The starting design was a helical minibinder of 71 residues, set against the bacterial addiction module antidote protein HigA.

The target sequence: MQMMAVHPGRILKRELTARSLSANQLALSLRLPSGRITDILNEKRGISPDTALRLARYFGNTARFWLDLQTAYELALAERENGARIAEEVKPSEAA

The starting binder: MTLEEKIELAKKMARERLEEITGGKASEEEKKELESELAAFRKMVLNNKKQFEGYSATELALFFMALTGLN

All the structures and outcomes here were predicted by a model, and none was measured in an experiment.

The binder lay mainly on its fourth helix, with Glu59, Leu62, Phe63 and Ala66 against a target surface that included Ile11, Phe65, Leu69 and Ala72. Binder Gln51 and Tyr55 hydrogen-bonded to target Asp68, and binder Arg17 rested on target Arg14. The binder's Ala40, Phe41 and Leu67 gathered around Met1 at the target's N-terminus.

The first design changed binder Phe63 to Met, and predicted binding was greatly reduced. The ring had rested against target Asp68, Leu69 and Ala72, whereas with methionine the binder could not be placed reliably. A flexible chain was probably a poor substitute for that broad, rigid surface. The starting design remained the baseline.

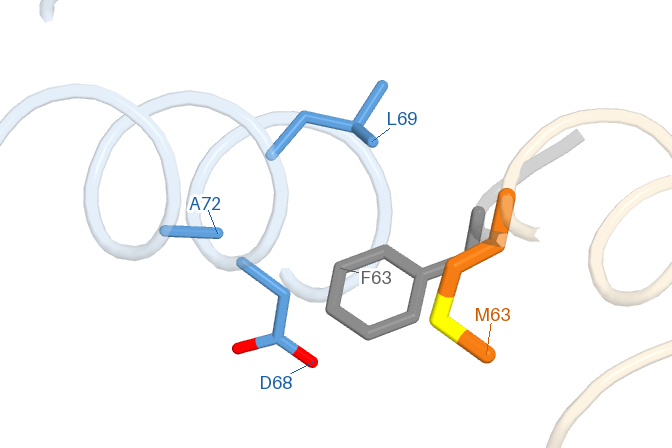
Phe63 to Met is shown near target Asp68, Leu69 and Ala72, with the old side chain gray, the new one orange and the target's residues blue. Throughout, dashed lines are the polar contacts of just the one model drawn; the text follows the consensus of the predictions, so the two can differ.

Changing Glu59 to Ser, also on the fourth helix, improved predicted binding. Glutamate had hydrogen-bonded to target Asn61 and leaned on Phe65, and serine kept only the Phe65 contact. Perhaps that bond did not repay the cost of confining a long, charged side chain. Ser59 entered the baseline.

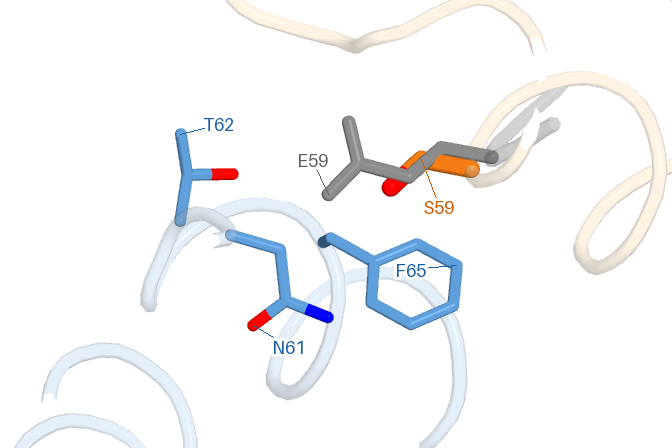
Glu59 to Ser is shown with target Asn61, Thr62 and Phe65.

The next design combined Ser59 to Glu with Met65 to Ile, and predicted binding was reduced. Glutamate regained its bond to target Asn61, while isoleucine only grazed target Ile11 and Arg14. The result agreed with a preference for serine, although isoleucine may have contributed. Neither substitution was kept.

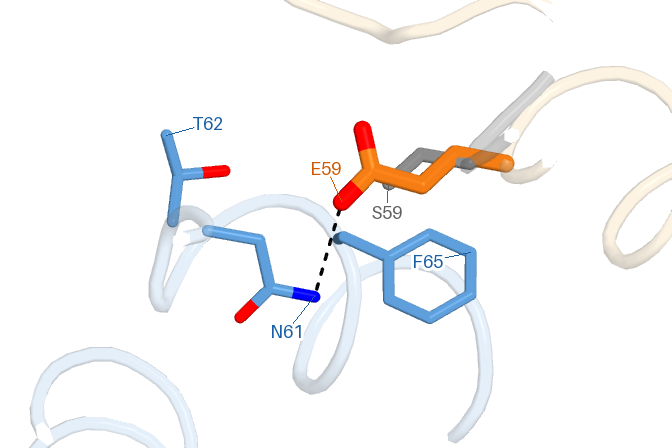
Ser59 to Glu appears beside target Asn61, Thr62 and Phe65.

With Ser59 to Phe, predicted binding was sharply reduced. Serine had fitted against target Phe65, but the variant had no dependable bound arrangement. Since both larger residues fared worse, room at this position seemed limited, and serine stayed.

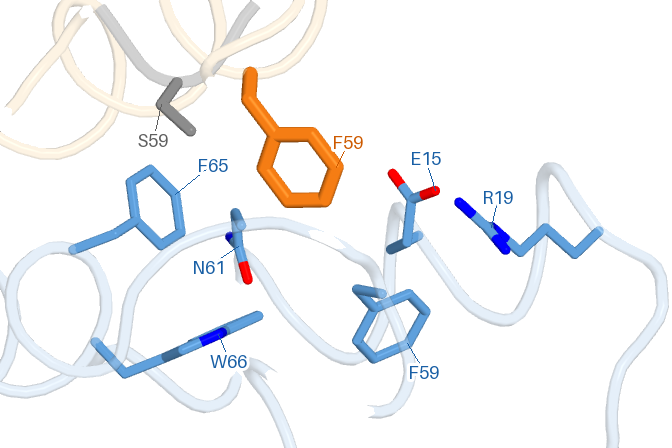
Binder Ser59 to Phe is drawn among target residues including Glu15, Arg19, Asn61, Phe65 and Trp66.

On the second helix, Phe41 to Tyr greatly reduced predicted binding. Either ring lay against target Met1, but binder Leu67 lost its contact with Met1 and its backbone hydrogen bond to target Met4. Binder Arg17 also stopped packing against target Arg14, while binder Asn71 gained contact with target Arg10. The added hydroxyl may have disturbed the seating of the target's N-terminus. Phenylalanine was retained.

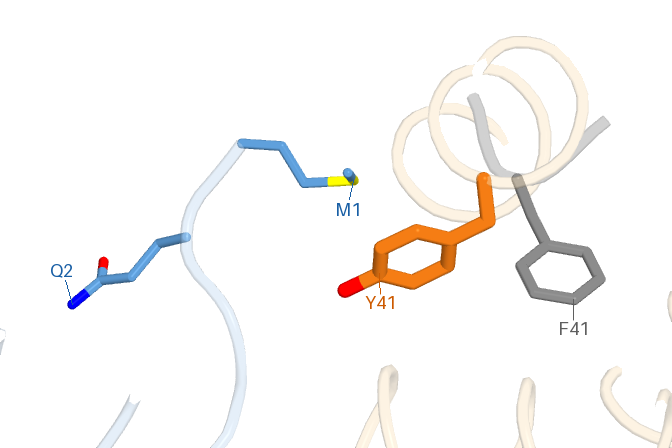
Phe41 to Tyr is shown beside target Met1 and Gln2.

Glu37 to Tyr, on the same helix, left predicted binding essentially unchanged. Glutamate had only brushed target Gln2, and tyrosine only brushed Met1, so there was apparently little to gain or lose. The baseline kept glutamate.

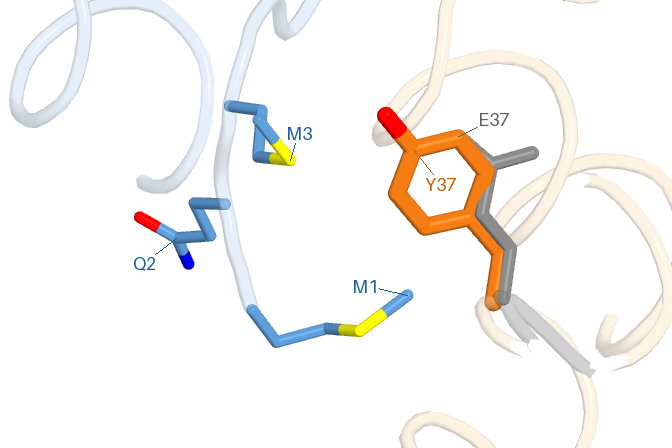
Glu37 to Tyr appears with target Met1, Gln2 and Met3.

At the binder's C-terminus, Asn71 to Gln made no appreciable difference to predicted binding. Both amides made glancing contacts around target Arg10 and Arg14. Binder Ala66 gained packing against target Val6, without evident benefit, and the substitution was not adopted.

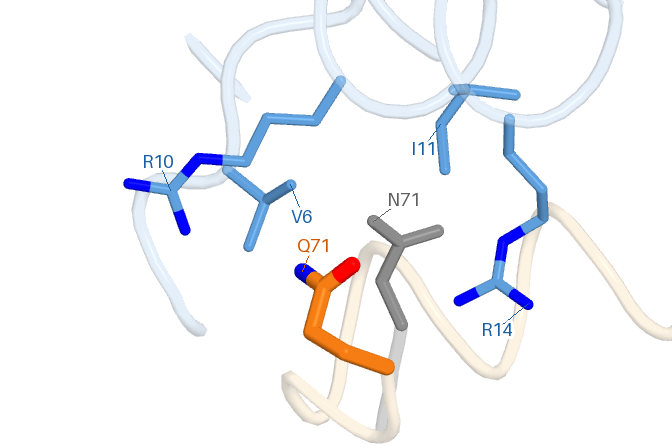
Asn71 to Gln is drawn near target Val6, Arg10, Ile11 and Arg14.

When the third helix carried Gln51 to Val, predicted binding was greatly reduced. Glutamine had lain against target Arg64 and Asp68 and hydrogen-bonded to the aspartate, and the variant gave no convincing complex. Valine is shorter and has no side-chain hydrogen-bond donor, which plausibly explained the loss. Gln51 stayed.

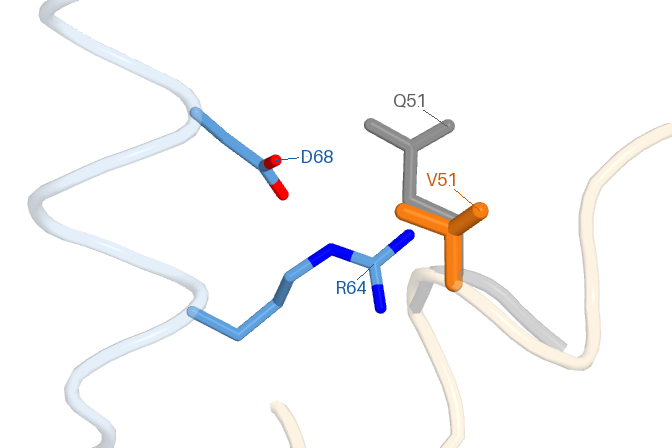
Gln51 to Val is laid onto the earlier design's pose, beside target Arg64 and Asp68.

A design pairing Arg17 to Glu with Glu37 to Asn improved predicted binding. On the first helix, arginine had held a positive charge close to target Arg14, and glutamate replaced that repulsion with a salt bridge. Asn37 merely skimmed target Met1 and Gln2. The charge reversal was the likelier cause, though it was not tested alone. Both substitutions joined the baseline.

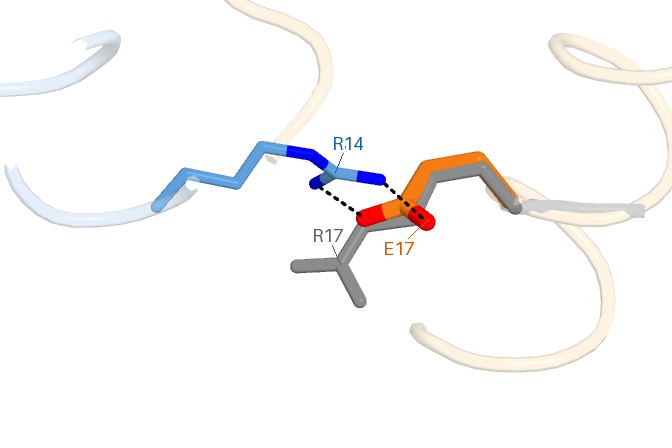
Arg17 to Glu is shown with target Arg14.

Asn37 to Tyr together with Leu67 to Val reduced predicted binding. Leucine had packed against target Met1 and Met3, with backbone hydrogen bonds to Met4 and Ala5, but valine made only faint contacts. Tyr37 settled on target Met1 as binder Ala40 and Phe41 lost it, and binder Ala66 lost a backbone bond to target Ala5. The pair seemed to loosen the hold on the target's N-terminus and was discarded.

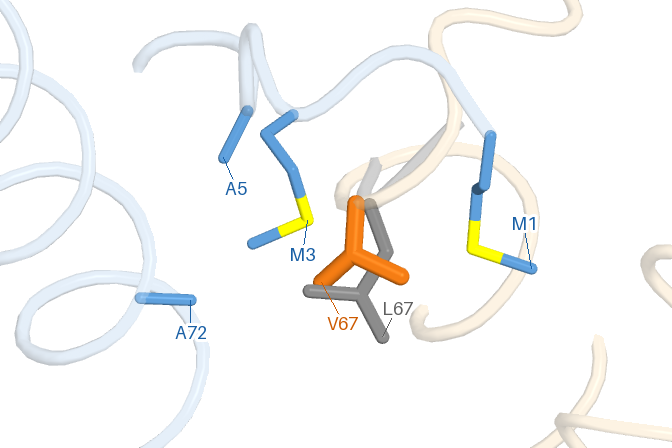
Leu67 to Val appears among target Met1, Met3, Ala5 and Ala72.

In the loop before the fourth helix, Tyr55 to Glu reduced predicted binding severely. Tyrosine had covered target Phe65 and Asp68 and hydrogen-bonded to the latter. With glutamate, the binder's placement was uncertain. Losing the ring while bringing a negative charge toward Asp68 was probably doubly costly, and tyrosine remained.

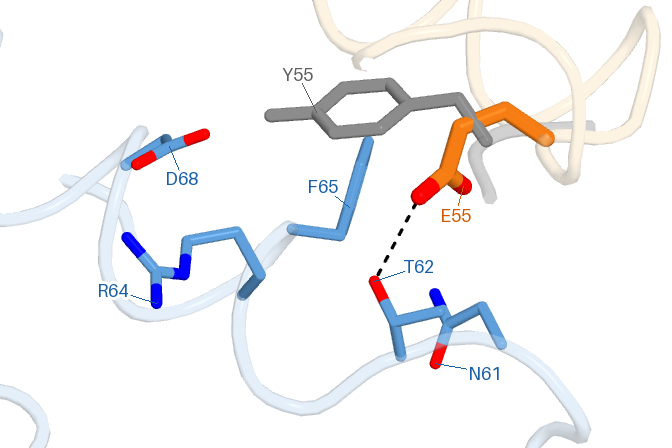
Tyr55 to Glu is drawn with target residues including Arg64, Phe65 and Asp68.

Thr58 to Arg, on the fourth helix, improved predicted binding. Threonine had made no lasting contact, whereas arginine reached target Glu15 and formed a salt bridge. That apparently outweighed both its closeness to target Arg14 and Arg19 and the loss of backbone bonds from binder Ala66 to target Ala5 and Val6, and from binder Leu67 to Ala5. Arg58 was carried forward.

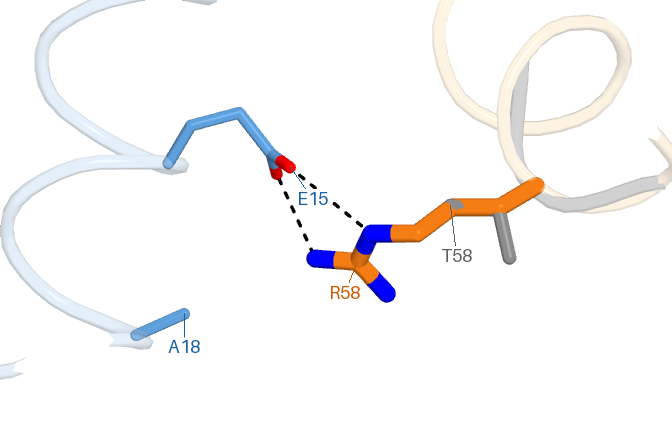
Thr58 to Arg is shown beside target Glu15 and Ala18.

With Glu17 to Asp and Leu67 to Lys, predicted binding was greatly reduced. Aspartate preserved the salt bridge to target Arg14. Lysine kept the backbone bond to target Met4 but lay against Met1 instead of Met3. A charge among these methionines may have been unfavorable, but the modest contact changes did not establish which substitution was responsible. Both were dropped.

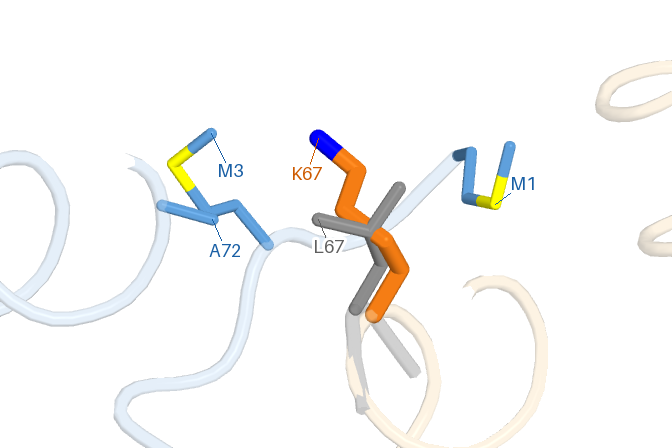
Leu67 to Lys appears with target Met1, Met3 and Ala72.

Changing Arg58 to Ser reduced predicted binding. The salt bridge to target Glu15 disappeared, as did binder Leu62's packing against that residue. Like threonine, serine found no consistent partner, suggesting that this position benefited from reach and positive charge. The baseline kept arginine.

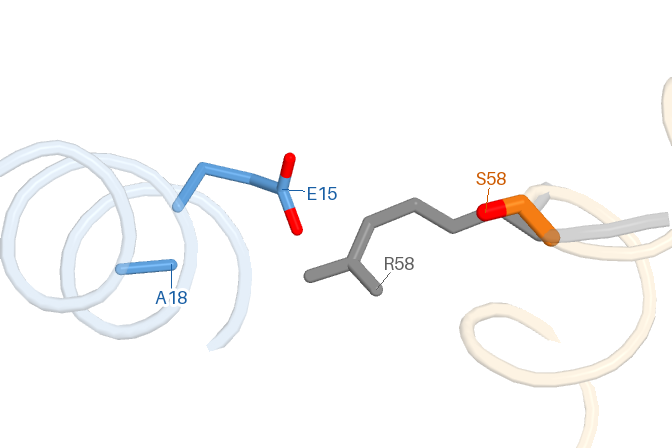
Arg58 to Ser is drawn near target Glu15 and Ala18.

After Phe64 to Tyr on the fourth helix, predicted binding was about the same. Either ring scarcely reached target Met1, so the hydroxyl presumably had little to affect. It was not carried forward.

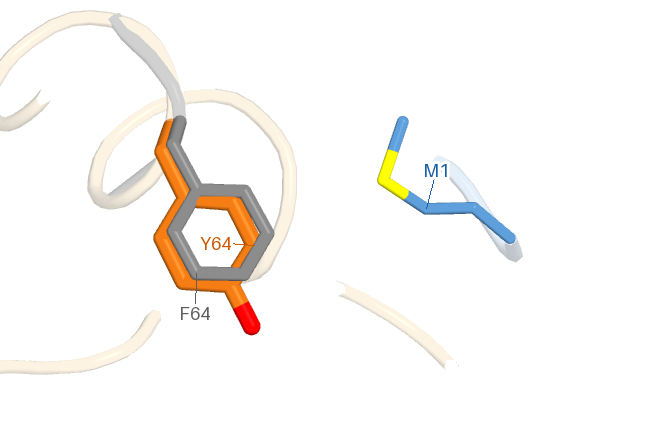
Phe64 to Tyr is shown with target Met1.

Combining Leu18 to Phe with Ser59 to Glu strongly reduced predicted binding. Neither residue at position 18, on the first helix, held a contact with the target. Glutamate again bonded to target Asn61, and binder Arg58 no longer sat close to target Arg19. Glu59 had been unfavorable before, and the larger ring might also have disturbed the binder's own packing, but their effects could not be separated. The baseline stood.

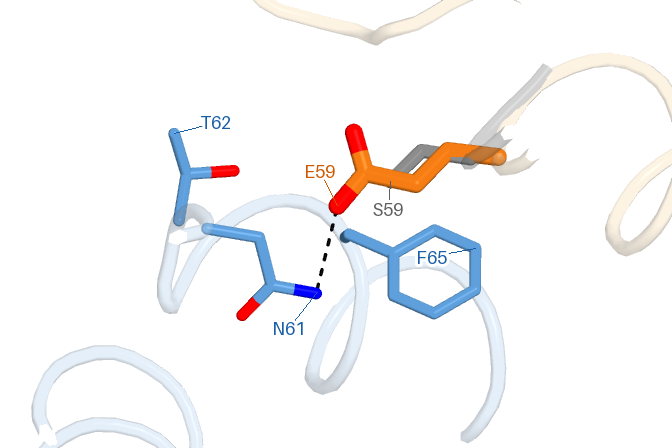
Ser59 to Glu is drawn alongside target Asn61, Thr62 and Phe65.

In a design with Leu62 to Phe and Leu67 to Val, predicted binding was reduced. Phe62 kept leucine's contacts with target Ile11, Glu15 and Phe65 and added Arg14, which was no longer close to binder Arg58. Val67 retained the target Met3 contact and Met4 backbone bond, and added Met1. These contacts did not explain the decline, and neither substitution was kept.

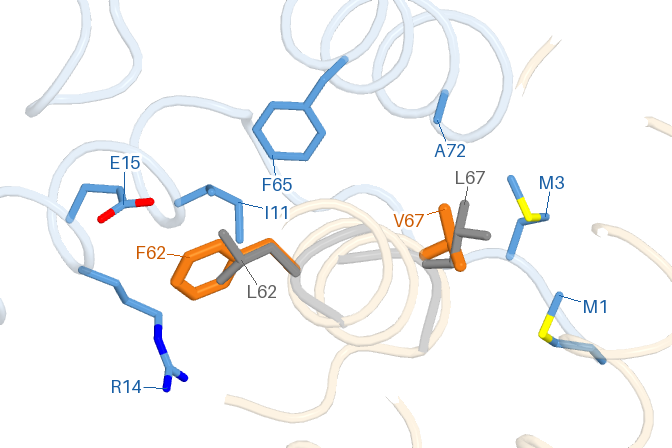
Leu62 to Phe and Leu67 to Val appear with target Met1, Met3, Ile11, Arg14, Glu15, Phe65 and Ala72.

The best design overall carried Arg17 to Glu, Glu37 to Asn, Thr58 to Arg and Glu59 to Ser. Its predicted binding was greatly improved over the start, and its interface was modelled with confidence.

The final binder: MTLEEKIELAKKMAREELEEITGGKASEEEKKELESNLAAFRKMVLNNKKQFEGYSARSLALFFMALTGLN

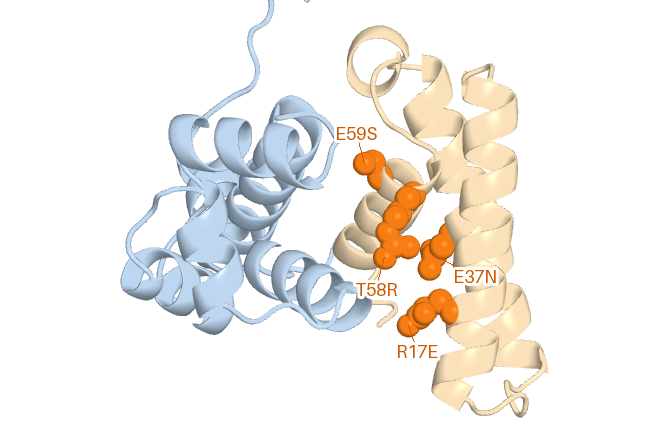
The whole final complex is shown with the target pale blue, the binder pale orange and the side chains that differ from the start as orange spheres.

For this target, the predictions favored an aromatic Phe63 against target Asp68, Leu69 and Ala72, with binder Gln51 and Tyr55 hydrogen-bonding to Asp68. Beside target Phe65, they favored a small serine at binder position 59 and retained Leu62. At the target's N-terminus, they favored nonpolar Phe41 and Leu67 on the binder, although both leucines were only ever replaced alongside another substitution. They also favored complementary charges, with binder Arg58 reaching target Glu15 and, less certainly, binder Glu17 meeting target Arg14. Binder positions 37, 64 and 71 tolerated the single substitutions tried. The changes the predictions argued against were bulk or negative charge at binder position 59, a hydroxyl on the ring at 41, a short side chain at 58, and the loss of the rings and hydrogen-bond donors around target Asp68.